# Side-chain swaps in a nanobody against a Novosphingobium toxin

The target was a toxin from Novosphingobium, possibly a single domain of it.

Target sequence: MRVLEFSRAAVADLARIWRYSSANWGAQQADCYARELRYACRQLADGRKIGRMTIAQDGMFKLRSGAHMIYYRMTTKQVTVIRVLHAKQDVDRHL

Starting nanobody, numbered sequentially along the chain rather than by an antibody scheme: QVQLQESGGGLVQPGGSLRLSCAASGTDDSLLYAGWYRQAPGKERELVASILLLPLTEYAESVEGRFTISRDNVKNTLYLQMNSLKPEDTAMYYCRDRVSKSWGQGTQVTVSS

Every structure and outcome described here came from computation, and no affinity was measured.

## CDR1 and CDR2 at the target's strand and helices

Round 1 made two swaps in the starting nanobody, which served as the template: Tyr33Arg and Leu53Phe. The predicted effect on affinity was strongly detrimental. In the template, Tyr33 of CDR1 hydrogen-bonded to the target's Glu5 and rested against its Phe6 and Val11, while Leu53 of CDR2 lay on the target's helical Leu14 and Ala15. The variant could not be docked reliably. Both swaps altered the fit to a largely nonpolar surface, so either could have been responsible.

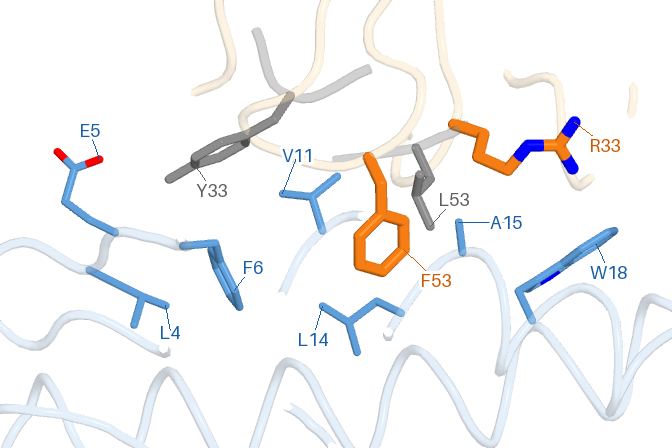
Tyr33Arg and Leu53Phe near target Glu5, Phe6, Val11, Leu14 and Ala15, with old side chains gray, new ones orange and target residues blue. Here and below, any dashes link polar atoms that lie close in one sampled model; some don't hold up in repeat predictions, and the text doesn't count them.

Round 2 combined Leu53Gln with Glu58Thr. What the pair did, in the model, was sharply reduce binding. Glu58 of CDR2 had leaned on the target's Arg38 and formed a salt bridge with its Arg42. Threonine was shorter and uncharged, and glutamine brought a polar amide to the nonpolar site of Leu53. No dependable pose emerged to separate these possible costs.

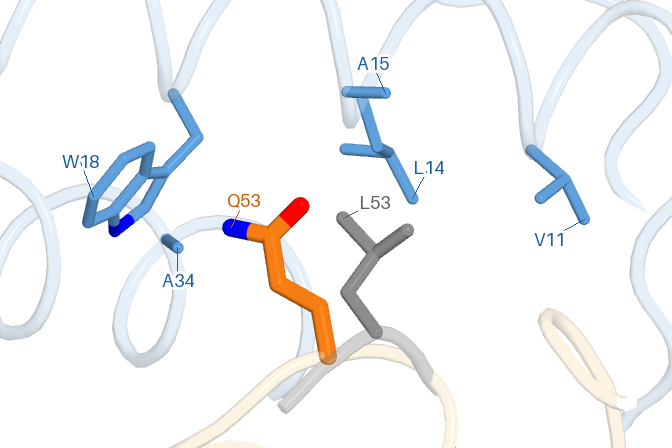
Leu53Gln laid onto the template's pose, near target Leu14, Ala15 and Trp18.

Round 3 looked at Leu32Trp with Tyr33Arg, and the predicted call was much weaker binding. Leu32 of CDR1 had only grazed the target's Val11, and the uncertain pose gave no sign of where tryptophan would sit. Tyr33Arg was shared with round 1, which cast suspicion on it without isolating it.

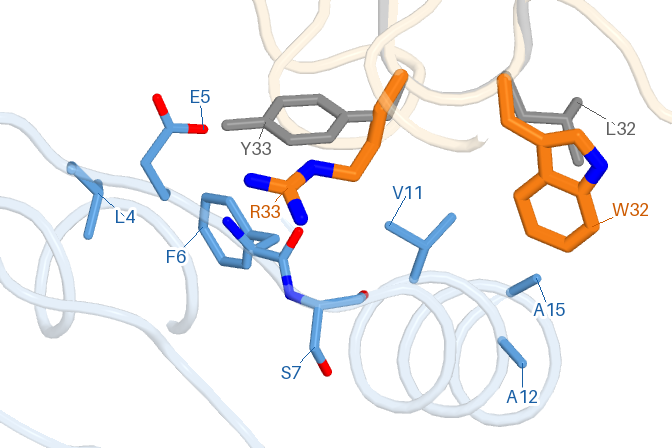
Leu32Trp and Tyr33Arg laid onto the template's pose, near target Glu5, Phe6 and Val11.

## The CDR2 loop and CDR3

Round 4 introduced Leu54Gly and Thr57Tyr, both in CDR2. Predicted affinity went up. Position 54 had no lasting contact with the target before or after, and Tyr57 did not keep even the light touch that Thr57 had made on the target's Arg38. The contacts therefore did not explain the gain, although glycine may have let the loop settle more comfortably. Both swaps entered the template.

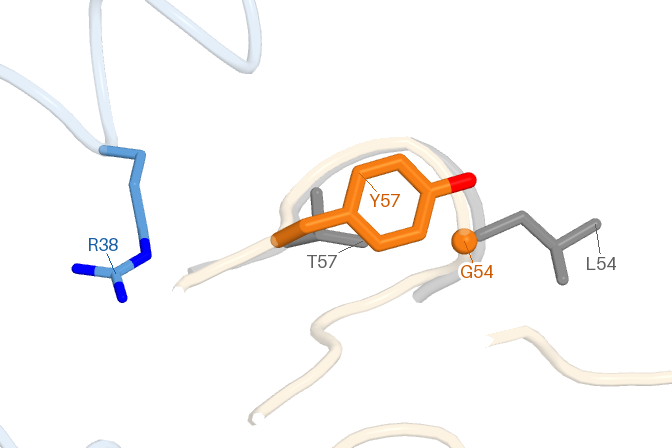
Leu54Gly and Thr57Tyr, with target Arg38.

Round 5 paired Pro55Gly with Ser100Gly. In their presence, modelled binding appeared greatly diminished. Pro55 of CDR2 had sat against the target's Asp31, whereas Gly55 merely brushed its Arg35. Position 100, in CDR3, grazed the target's Arg8 either way. Losing proline's packing and rigidity, next to another glycine, was a plausible cause, but Ser100Gly could not be excluded.

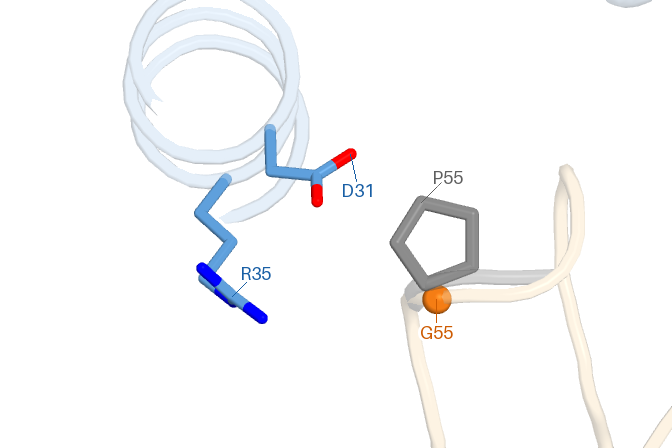
Pro55Gly beside target Asp31 and Arg35.

Round 6 tested Arg98Thr alone, and its expected effect on affinity was severely detrimental. Arg98 of CDR3 had formed a salt bridge with Glu5 on the target's strand. Threonine had neither the charge nor the reach to replace it, and the model no longer settled on a convincing complex. The ion pair was probably one of the interface's anchors.

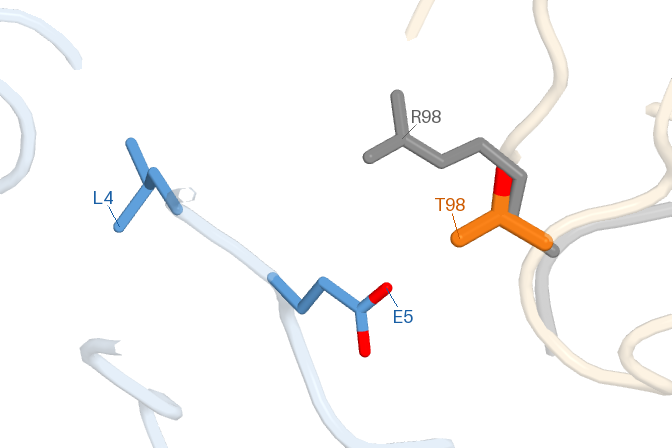
Arg98Thr beside target Leu4 and Glu5.

Round 7 made the single swap Pro55Asn. What it did was cut predicted binding steeply. Asn55 hydrogen-bonded to the target's Asp31, where proline had simply packed. An exposed hydrogen bond competes with water, and this one apparently could not repay the loss of the proline ring.

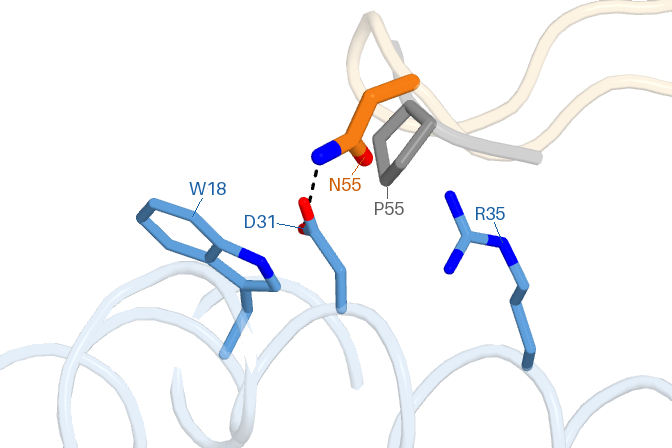
Pro55Asn among target Trp18, Asp31 and Arg35.

Round 8 examined Leu53Asp with Leu56Ala, and the prediction was a large loss of binding. Leu56 of CDR2 had nestled against the target's helical Ala34, Arg35 and Arg38, probably using the nonpolar stems of the arginines. Alanine removed most of that bulk, while Asp53 brought a charge to the site facing the target's Leu14 and Ala15. The pose became unreliable, and the blame could not be divided.

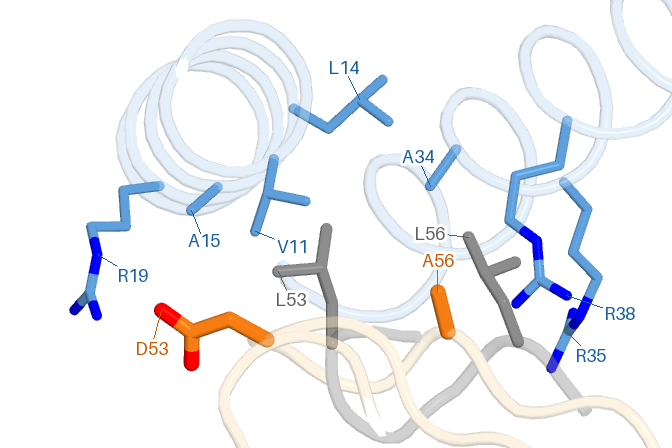
Leu53Asp and Leu56Ala near target Leu14, Ala15, Ala34, Arg35 and Arg38.

## CDR1 and the surface around the target's Val11

Round 9 tried Asp28Ser, and predicted affinity stayed about the same. Neither side chain at this CDR1 position held a steady contact with the target, so the charge probably mattered little. The template kept Asp28.

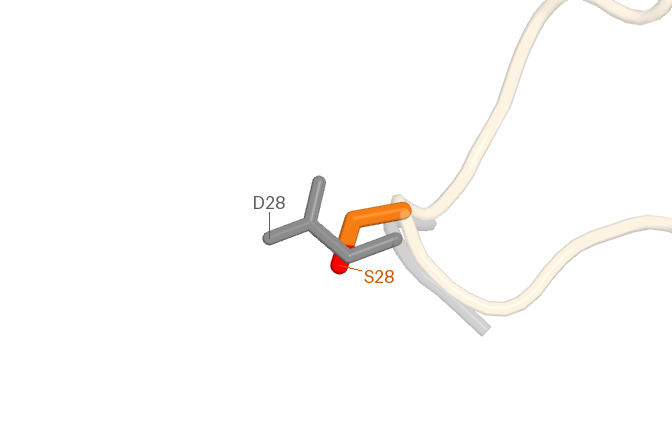
Asp28Ser, with no target residue close enough to draw.

Round 10 made the swap Tyr33Lys. With it present, computed binding appeared far weaker. Lysine might in principle have paired with the target's Glu5, but it offered no ring to cover the target's Phe6 and Val11, and no trustworthy pose was found. This single swap suggested that positive charge could not stand in for tyrosine, in keeping with both Arg33 variants.

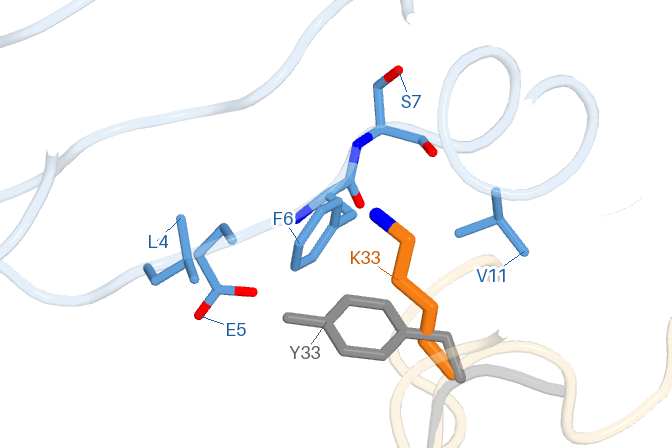
Tyr33Lys laid onto the template's pose, near target Glu5, Phe6 and Val11.

Round 11 combined Tyr33Phe and Leu52Thr, with a heavily detrimental effect on predicted affinity. Leu52 of CDR2 had shared the target's Phe6 and Val11 with Tyr33. Threonine was smaller and more polar, and phenylalanine lacked the hydroxyl suited to bonding with the target's Glu5. Weakening one patch from two sides may have been why the variant had no well-defined pose.

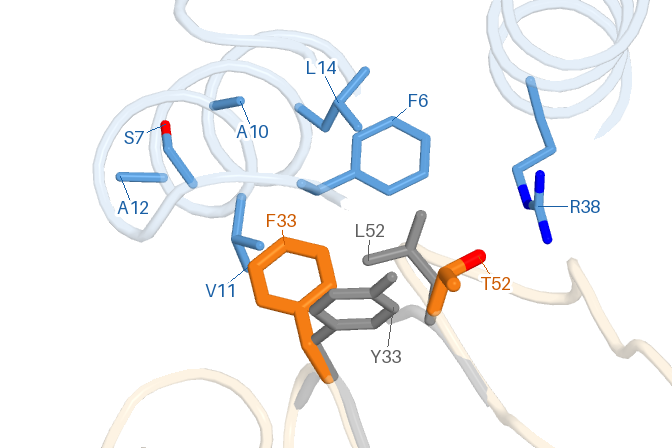
Tyr33Phe and Leu52Thr laid onto the template's pose, near target Phe6, Val11 and Leu14.

Round 12 paired Leu53Asp with Ser100Asp. Together they greatly reduced modelled binding. Ser100 had only skimmed the target's Arg8, and with the docking unresolved there was no evidence that Asp100 paired with it. As in round 8, a carboxylate facing the target's Leu14 and Ala15 was a likely liability, though it was not tested alone.

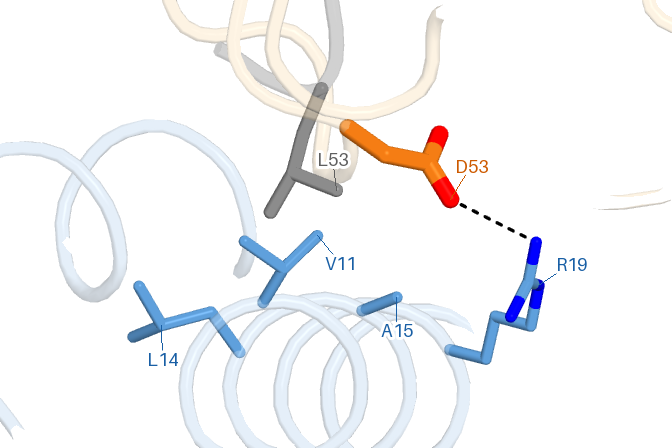
Leu53Asp near target Val11, Leu14, Ala15 and Arg19.

## CDR2 along the target's helices

Round 13 looked at Pro55Arg, and the predicted call was enhanced binding. Where proline had only rested on the target's Asp31, Arg55 formed a salt bridge with it and also reached the target's Trp18. Since asparagine had bonded to the same aspartate and fared badly, the added reach to the tryptophan may have mattered as much as the charge. Arg55 joined Gly54 and Tyr57 in the template.

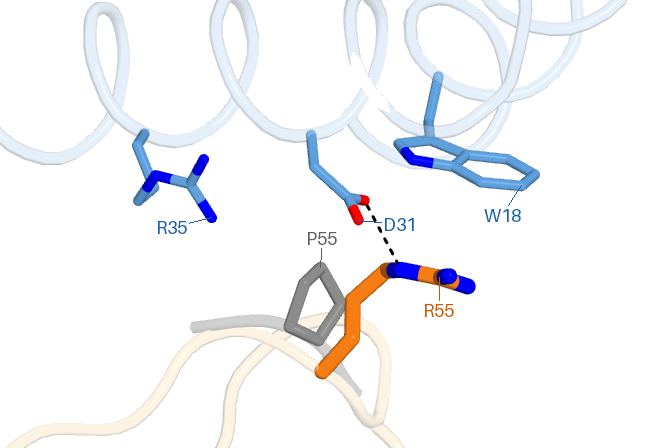
Pro55Arg among target Trp18, Asp31 and Arg35.

Round 14 tested Leu56Glu, and predicted affinity fell a long way. Leu56 had been lying against the target's Ala34 and Arg38, but Glu56 kept no stable contact. Although the nearby arginines made an acid look reasonable, this site seemed to call for nonpolar packing.

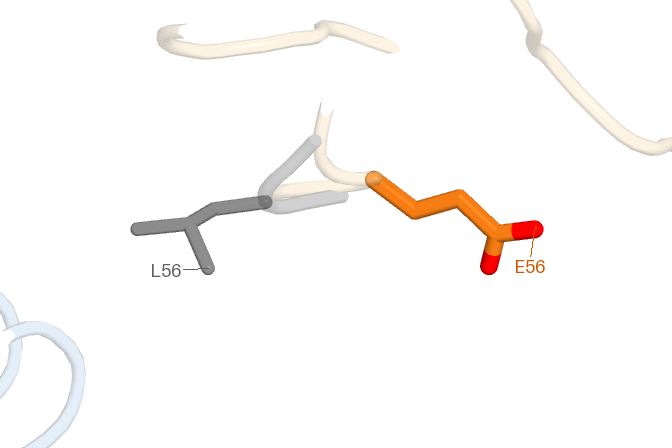
Leu56Glu, with the old binder laid onto the new pose and no target residue close enough to draw.

Round 15 brought together Leu52Ala and Arg98Lys. In their presence, expected binding was much diminished. Alanine was probably too short to cover the target's Phe6 and Val11 as Leu52 had. Lysine kept the charge of Arg98 but lacked the guanidinium group, and in this template Arg98 had bonded both to the target's Glu5 and to the backbone of its Leu4. The complex was too uncertain to show which loss counted more.

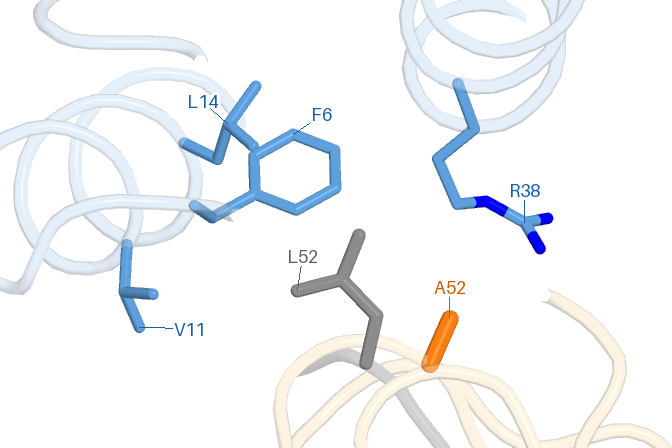
Leu52Ala near target Phe6, Val11 and Leu14.

## Ring positions across the interface

Round 16 combined Tyr33Phe with Ser100Trp, and the predicted effect on affinity was detrimental. Tyr33 had hydrogen-bonded to the target's Glu5 and to the backbone of its Leu4 and Phe6. Phe33 lay against Glu5 and Phe6 but lost all of those bonds, along with the contact to the target's Val11. Meanwhile, the binder's Trp100 settled on the target's Arg8, and its Leu32 moved onto Val11. The new packing apparently did not offset the missing hydroxyl, although the two swaps were not separated.

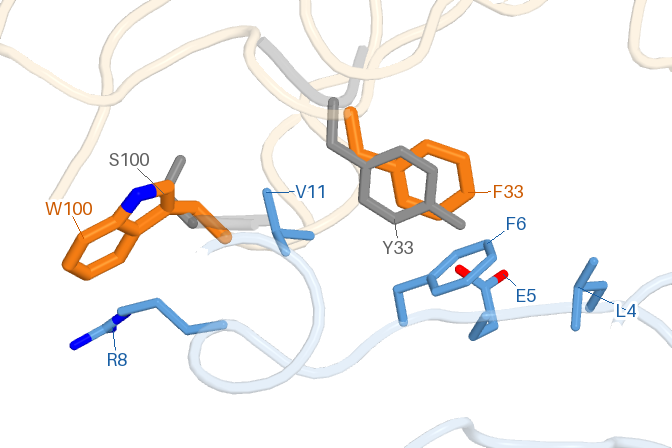
Tyr33Phe and Ser100Trp near target Leu4, Glu5, Phe6, Arg8 and Val11.

Round 17 made the single swap Leu53Tyr. What it did was lower predicted binding sharply. Tyr53 kept leucine's contacts with the target's Leu14 and Ala15 and added its Trp18, while the binder's Leu52 also reached Leu14. Elsewhere, however, the binder's Tyr33 and Arg98 lost their hydrogen bonds to the target backbone at Phe6 and Leu4, respectively, and its Val99 left the target's Val11. The larger ring may have nudged the nanobody away from the strand.

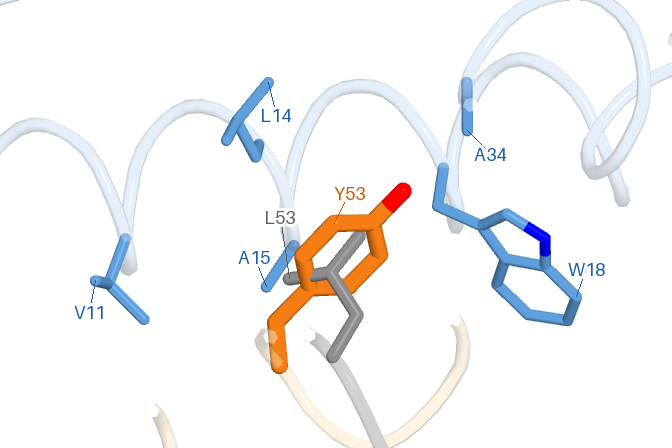
Leu53Tyr near target Leu14, Ala15 and Trp18.

Round 18 examined Arg55Phe with Tyr57Thr, and the predicted call was much stronger binding. Phe55 gave up the salt bridge but packed against the target's Trp18, Asp31 and Arg35. Tyr57 had only brushed the target's Arg38, and the restored threonine made no persistent contact. A broad ring filling the space beside the tryptophan was the likelier source of the gain, though neither swap was tested alone. Both were kept.

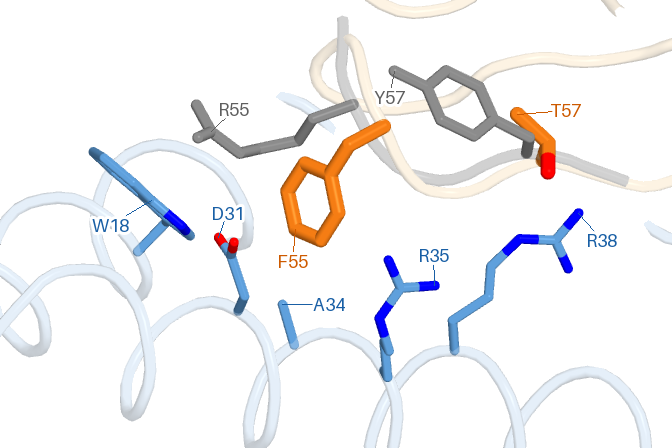
Arg55Phe and Tyr57Thr near target Trp18, Asp31, Arg35 and Arg38.

## What the target wants from a binder

The round 18 variant was the best design overall. It differed from the start only by Leu54Gly and Pro55Phe, had a confidently modelled interface, and was predicted to bind far better.

Final sequence: QVQLQESGGGLVQPGGSLRLSCAASGTDDSLLYAGWYRQAPGKERELVASILLGFLTEYAESVEGRFTISRDNVKNTLYLQMNSLKPEDTAMYYCRDRVSKSWGQGTQVTVSS

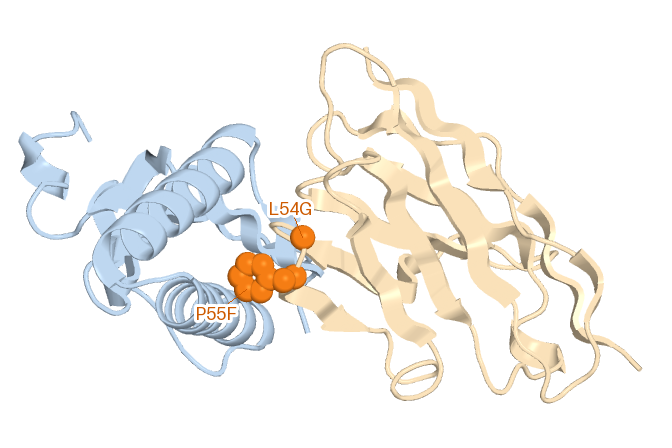
The final complex, with the target pale blue, the binder pale orange and side chains that differ from the start as orange spheres.

At the target's strand, the predictions favored Tyr33 and Arg98 on the binder. Tyrosine supplied both a ring for the target's Phe6 and Val11 and hydrogen bonds to its Glu5 and backbone, while arginine paired with Glu5.

Along the helices, they favored keeping the binder's Leu52, Leu53 and Leu56 for nonpolar packing, with a large side chain at 55 able to reach the target's Trp18. Phenylalanine filled that role in the best design, next to Gly54. The binder's Glu58 paired with the target's Arg38 and Arg42, and its Val99 covered the target's Arg8 and Val11, although neither was tested by a single swap.

The predictions argued against charged or small polar residues at the three leucine sites, extra bulk at 53, glycine or asparagine at 55, and any of the tested replacements for Tyr33 or Arg98, with the caution that many were seen only in pairs. A nearby opposite charge on the target was not reason enough to give up a side chain that already packed well.